The target is a protein known as Predicted ORF.

Target sequence: MARYMREDLRNDLKGINEVAKERGKVTYLEAQGRNGYTGLDEYSSITNRCIRTIKCGTPKECLHAALEWAI

Starting nanobody, numbered sequentially along the chain: QVQLVETGGGLVQAGGSLRLSCAASGSTSGIFFMGWFRQAPGKEREFVATISPNFSSTYYADSVKGRFTISRDNGKNMVYLQMHSLKPEDTAIYYCAAFVRVSGGKGKYLLYWGQGTQVTVSS

Co-folded model of the target and the binder:
Amino acid sequence: MARYMREDLRNDLKGINEVAKERGKVTYLEAQGRNGYTGLDEYSSITNRCIRTIKCGTPKECLHAALEWAI
Amino acid sequence: QVQLVETGGGLVQAGGSLRLSCAASGSTSGIFFMGWFRQAPGKEREFVATISPNFSSTYYADSVKGRFTISRDNGKNMVYLQMHSLKPEDTAIYYCAAFVRVSGGKGKYLLYWGQGTQVTVSS
């Protein structure tokens, strides 16, 4: 069984971010490599600067947080 | 243009089991995630479990890990939530959700919800 990697999360975030945009969010999420972890960071769509970290953890944990954030 | 219908909710004693089903119909070819969320009275809707059809990946909220299992059929239009060792804290309306890429366009993505099914766990 293939492991869920950060690259898979990045691909899934494309769809998640578009759902959030259609729901009126003016921010988007990106996955970042950390020292042994993945960081899920929220960025302003206006400035493209990071405004906060939503989750640090495995790619799967970050996927969970992204799905919650989008609803 | 996706419709989601949940079934399988009901009243069960603590320690018991239930299996929830979600049938997706309509323009289902664009579904890239399906999952379960729940909402208890007076609380915000919270994530329970998700499954990615393309990667066969599953993920669970910490509060349900080891007790709940999400699965799908081979046709990818039915998603199940098998619940074991139910607790009164699991009492909620359980919603099926689908994240969908709409074909024929500009990469538009939509979130669809089912009507919900009530799960009540008595002590």

All structures and binding outcomes here are computed predictions, not measurements.

## Variant 1: positions 99 and 109

Two edits come together in CDR3: F to L at position 99 and Y to F at position 109. Judged against the starting design, this variant's predicted hold on the target is firmer, and it becomes the incumbent, the best design so far.

Binder F99 rests against target V19 and L67, which the smaller L99 only grazes. Binder Y109 lies on target G15, E18 and V19, while F109, lacking the hydroxyl, lies on G15 and I16. The whole pose shifts, and binder F32 moves from target G15 to D12 and L63. The gain may come from this reseating, and neither edit can be credited alone.

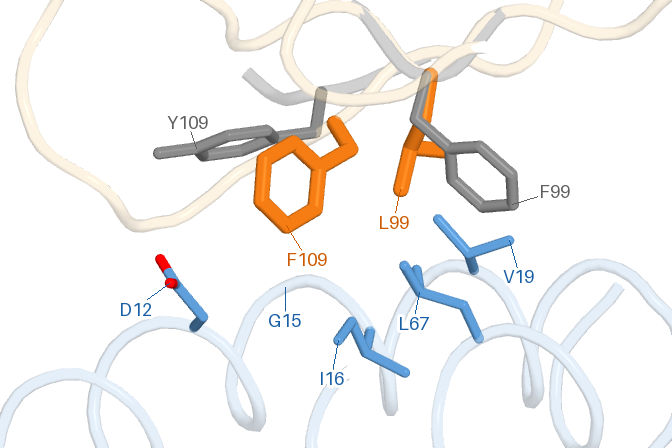
F to L at position 99 and Y to F at position 109 near target G15, I16, V19 and L67, with the old binder laid onto the new pose (old side chains gray, new ones orange, target residues blue). These views use one predicted model apiece and draw its polar contacts as dashes; the text goes by what most predictions agree on, which may be fewer bonds.

## Variant 2: position 111

With L to V at position 111, the interface is predicted to bind worse. In CDR3, L111 reaches target R23 and I71, whereas V111 meets target V19 instead. Valine is still hydrophobic but probably too short to span the same patch. Closer packing of binder L99 on target L67 does not compensate, and leucine stays.

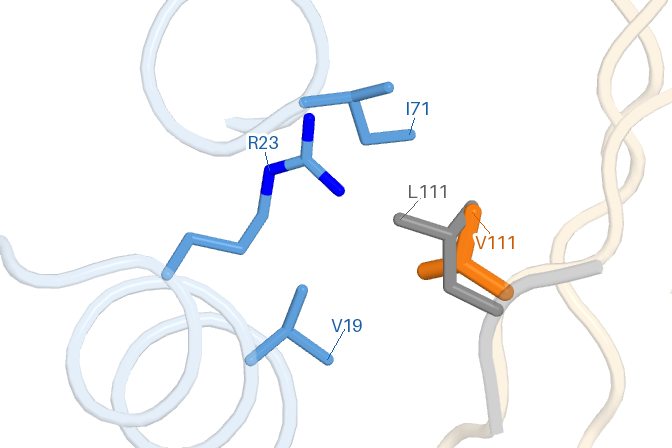
L to V at position 111, with target V19, R23 and I71.

## Variant 3: position 32

Versus the incumbent, F to L at position 32 is predicted to bind far worse. The CDR1 ring of F32 lies against target D12 and L63, and with leucine the nanobody cannot be placed reliably. A broad, flat side chain may be needed to bridge these two helical residues. The edit is dropped.

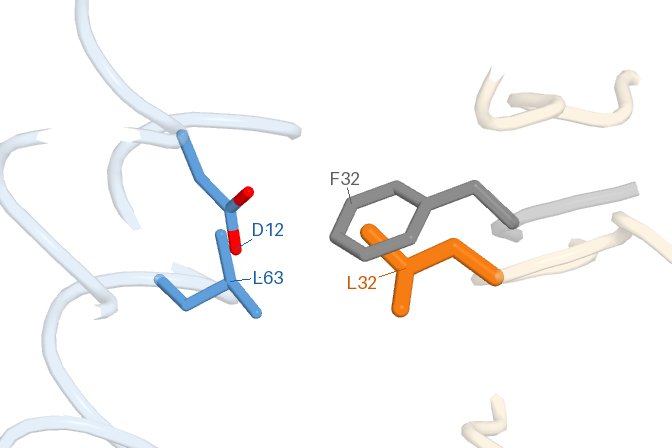
F to L at position 32, with target D12 and L63.

## Variant 4: position 58

The edit T to A at position 58 gives computed binding equivalent to the incumbent's. In CDR2, T58 only brushes target H64, and alanine makes no lasting contact, so there seems to be little to lose. The incumbent stands.

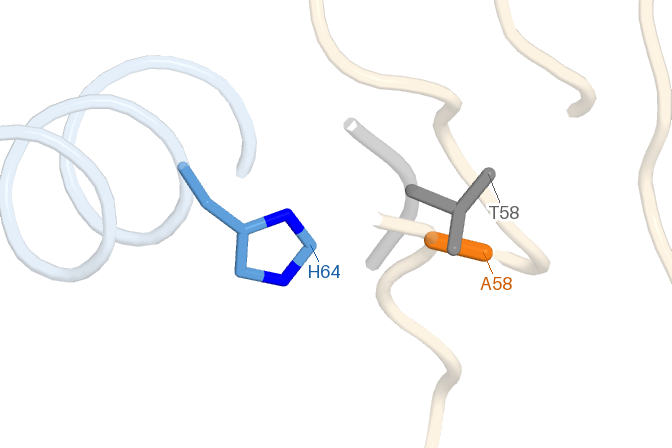
T to A at position 58, with target H64.

## Variant 5: position 105

With G to R at position 105, the modelled hold is neither firmer nor looser than the incumbent's. Neither residue at this CDR3 position steadily touches the target. A salt bridge appears between binder K108 and target E22 without evident benefit, perhaps because water competes well for surface charges. The edit is not kept.

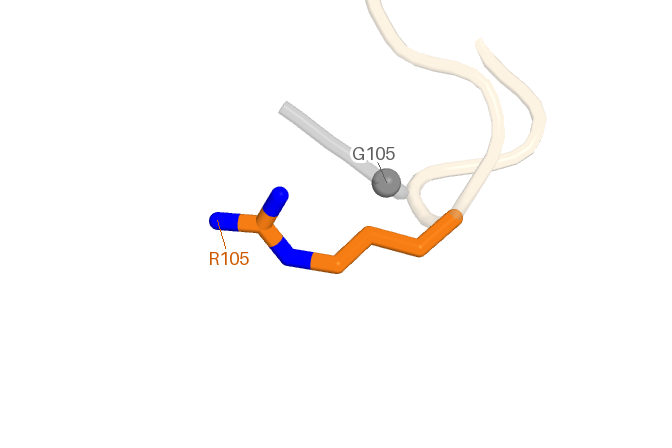
G to R at position 105, with no target residue near enough to draw.

## Variant 6: positions 59 and 111

For the variant combining Y to A at position 59 and L to W at position 111, the interface is expected to bind far worse. In the incumbent, binder Y59 leans on target H64, and binder L111 on target R23 and I71. The variant has no dependable pose. Removing one ring could leave a gap and adding another could cause crowding, but the pair cannot separate these effects. Both edits are discarded.

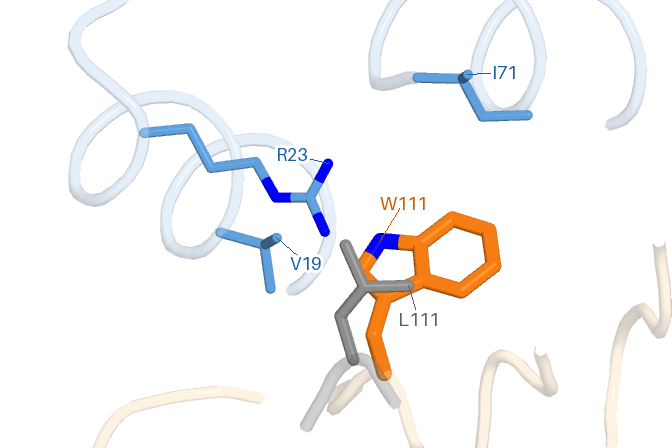
L to W at position 111, with target V19, R23 and I71.

## Variant 7: position 50

Versus the incumbent, T to N at position 50 is predicted to bind about equally well. In CDR2, T50 hydrogen-bonds to target H64. Asparagine keeps a bond to that histidine and adds some packing against it, suggesting that either small polar side chain can serve. Threonine remains.

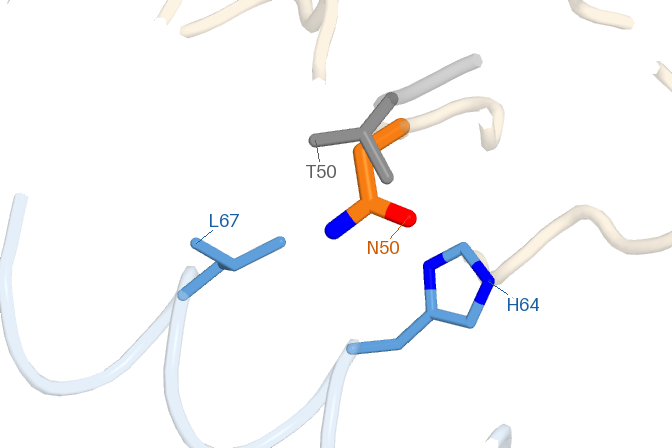
T to N at position 50, with target H64 and L67.

## Variant 8: position 109

The edit F to N at position 109 leaves computed binding far worse than the incumbent's. Binder F109 covers target G15 and I16, while the asparagine variant yields no trustworthy placement. Glycine leaves an open patch on a helix where a ring can lie, and a small polar amide probably covers it poorly. F109 is retained.

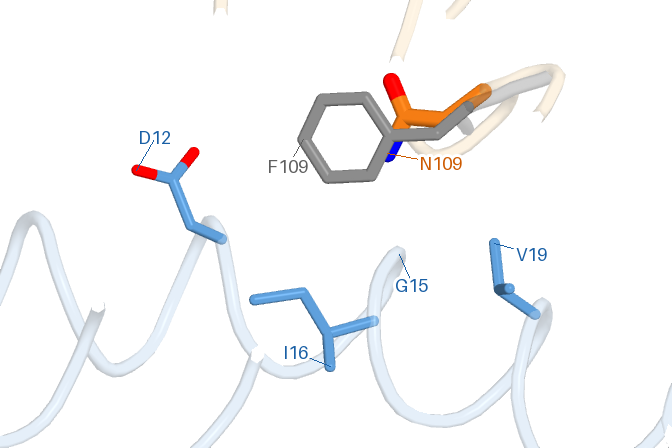
F to N at position 109, laid onto the earlier design's pose, with target D12, G15, I16 and V19.

## Variant 9: position 59

With Y to T at position 59, the predicted hold is looser than the incumbent's. The CDR2 tyrosine rests on target H64, and with threonine the pose becomes uncertain. The shorter side chain plausibly cannot replace contact between two rings, a reading that also fits the earlier variant with alanine here. Tyrosine stays.

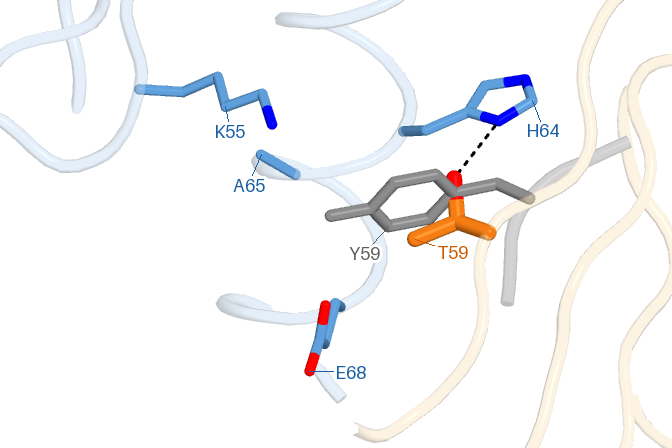
Y to T at position 59, with target K55, H64, A65 and E68.

## Variant 10: position 33

For the variant with F to A at position 33, the interface is predicted to bind far better. In CDR1, F33 presses against target L63, H64 and L67, whereas A33 only skims L67. Lost contacts do not by themselves explain a gain. One possibility is that the ring crowds this helix and alanine lets neighboring binder residues settle more comfortably. This variant becomes the incumbent.

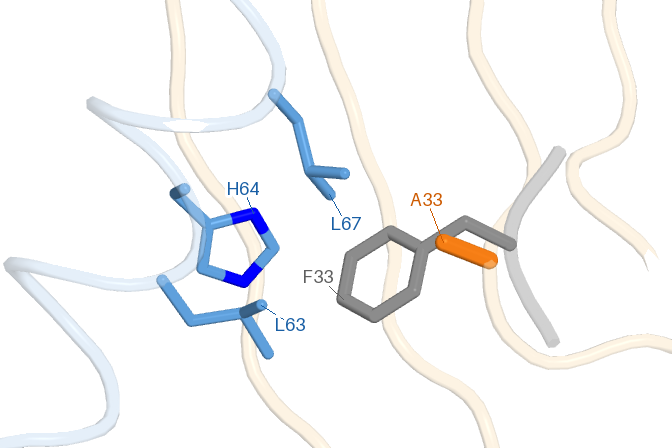
F to A at position 33, with target L63, H64 and L67.

## Variant 11: position 57

Versus the new incumbent, S to G at position 57 is expected to bind far worse. In CDR2, S57 sits against target K60 and hydrogen-bonds to target H64, while glycine hardly reaches H64. Losing the hydroxyl is a likely cause, and glycine may also loosen the loop. Serine is kept.

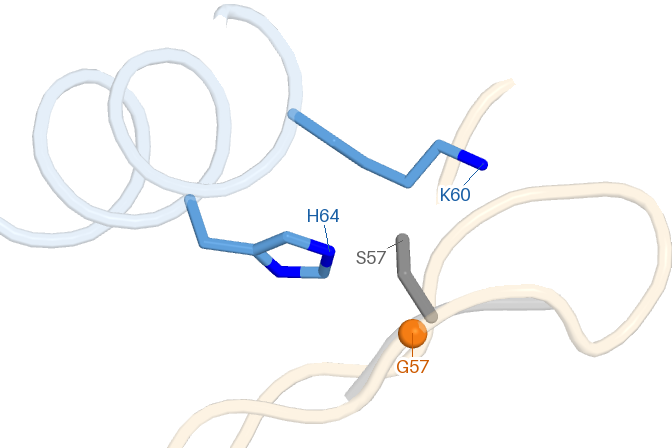
S to G at position 57, with target K60 and H64.

## Variant 12: positions 55 and 57

Together, F to W at position 55 and S to L at position 57 give far worse computed binding than the incumbent. Binder W55 preserves the phenylalanine's packing on target Y4 and K60 and its backbone hydrogen bond to K60, and adds target R3. Binder L57 touches target K60 and H64 but lacks serine's hydrogen bond. Elsewhere, binder R45 loses a hydrogen bond to the backbone of target I71, along with its closeness to the like-charged target R23.

Both replacements of binder S57 forfeit the bond to target H64, making it a reasonable suspect, though the tryptophan's share is unknown. Neither edit is kept.

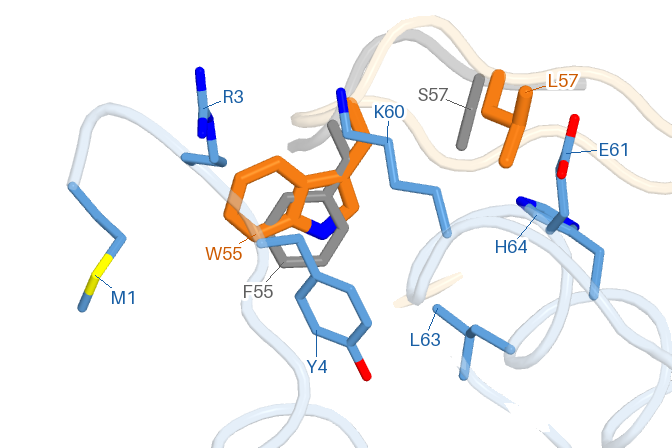
F to W at position 55 and S to L at position 57, with target R3, Y4, K60 and H64.

## Variant 13: position 111

With L to Q at position 111, the modelled hold is far looser than the incumbent's. Binder L111 fits against target R23 and I71, while glutamine makes only glancing contact with these and target V19. Glutamine has the length that valine lacks, but its polar tip probably suits neither the target's isoleucine nor the hydrocarbon stem of its arginine. Leucine stays.

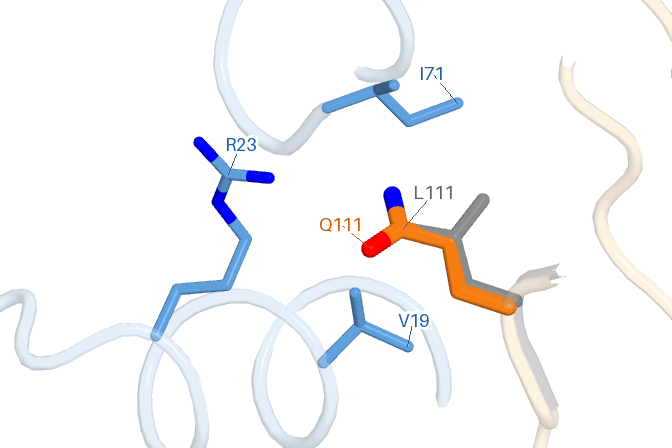
L to Q at position 111, with target V19, R23 and I71.

## Variant 14: positions 32 and 107

For the variant pairing F to L at position 32 with G to R at position 107, the interface is predicted to bind far worse. In the incumbent, binder F32 meets target D12 and L63, and binder G107 shares a backbone-to-backbone hydrogen bond with target G15. No reliable pose emerges for the variant. Leucine at position 32 was already very damaging alone, so this says little about the arginine. The incumbent is unchanged.

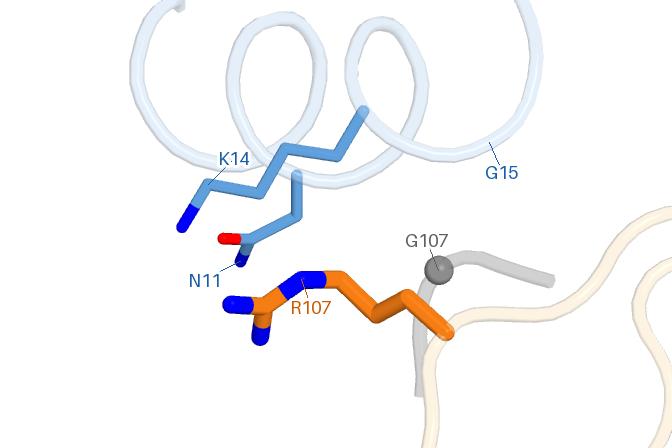
G to R at position 107, with target N11, K14 and G15.

## Variant 15: position 107

Versus the incumbent, G to T at position 107 is predicted to bind better. In CDR3, T107 keeps glycine's backbone hydrogen bond with target G15 and adds packing against target K14. Binder S56 also gains contact with target M1, and binder L111 with target V19. Threonine appears to add useful surface without disturbing the backbone pairing, and this variant becomes the incumbent.

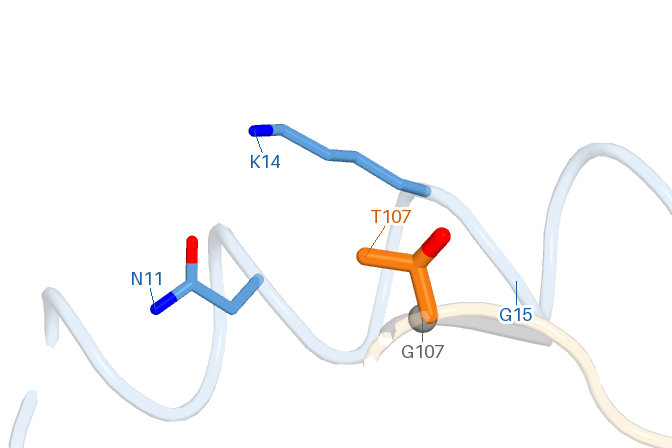
G to T at position 107, with target N11, K14 and G15.

## Variant 16: position 32

The edit F to E at position 32 makes computed binding far worse than the incumbent's. Binder F32 contacts target D12 and L63, but in a shifted pose E32 meets target L67, as does binder L99. Binder T50 loses its hydrogen bond to target H64, and binder F55 loses its packing on target Y4 and its backbone bond to target K60.

Repulsion from target D12 may contribute. Since uncharged leucine also fares badly, losing the ring is the simpler shared explanation. F32 stays.

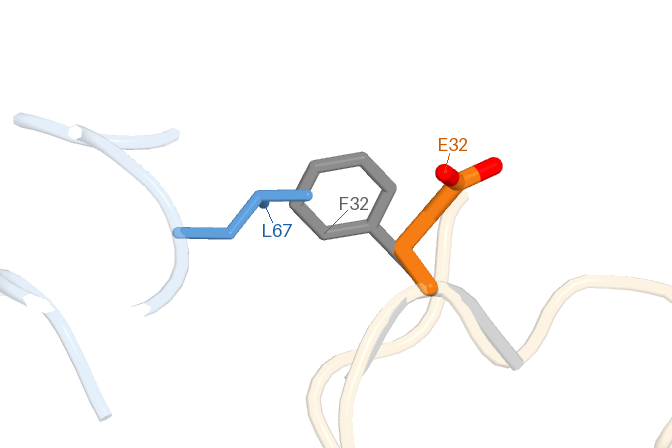
F to E at position 32, with target L67 and the old binder laid onto the new pose.

## Variant 17: position 103

With S to P at position 103, the predicted hold is about as firm as the incumbent's. Neither residue at this CDR3 position makes lasting contact with the target. Binder S56 slips off target M1 at no clear cost, which suggests that this contact is minor. The edit is not carried forward.

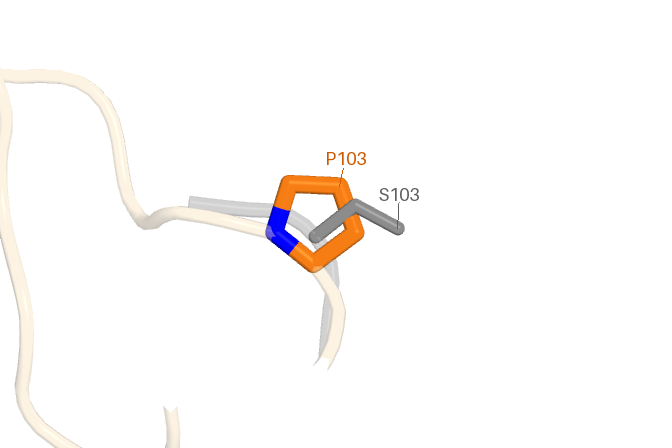
S to P at position 103, with no target residue near enough to draw.

## The resulting design

The best design overall is variant 15, which has a confidently modelled interface and is predicted to bind far better than the start. It carries F to A at position 33, F to L at position 99, G to T at position 107 and Y to F at position 109.

Final sequence: QVQLVETGGGLVQAGGSLRLSCAASGSTSGIFAMGWFRQAPGKEREFVATISPNFSSTYYADSVKGRFTISRDNGKNMVYLQMHSLKPEDTAIYYCAALVRVSGGKTKFLLYWGQGTQVTVSS

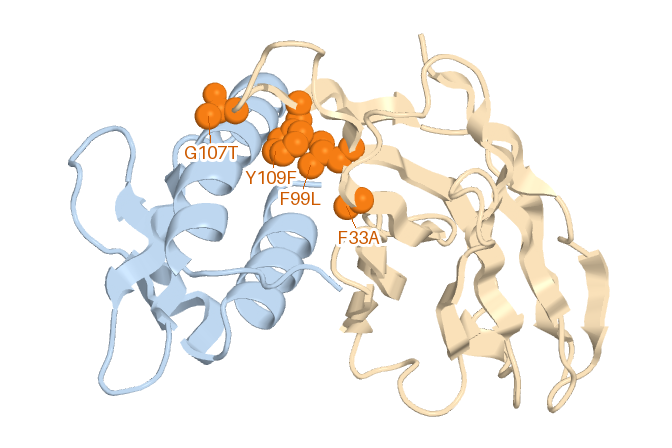
The whole final complex, with the target pale blue, the binder pale orange and side chains that differ from the start as orange spheres.

Against this target, the predictions favor aromatic rings at binder position 32, bridging target D12 and L63, at position 109, covering target G15 and I16, and at position 59, beside target H64. Position 111 does best with leucine's nonpolar reach toward target V19, R23 and I71.

Small polar side chains complement this packing: serine at binder position 57 and threonine or asparagine at 50 hydrogen-bond to target H64, while threonine at 107 rests on target K14. At position 33, alanine is strongly favored over phenylalanine despite touching less. The final model also places binder F55 on target Y4, K60 and L63, binder F37 and W113 on target I71, binder F47 on target E68, and binder R101 in a salt bridge with target D12, though no variant tests these individually.

The predictions argue against removing the rings at binder positions 32, 59 and 109, shortening 111 or making it polar, and giving up the hydrogen bond at 57. The edits tried at 58, 103 and 105, which have little or no contact with the target, leave predicted binding about the same.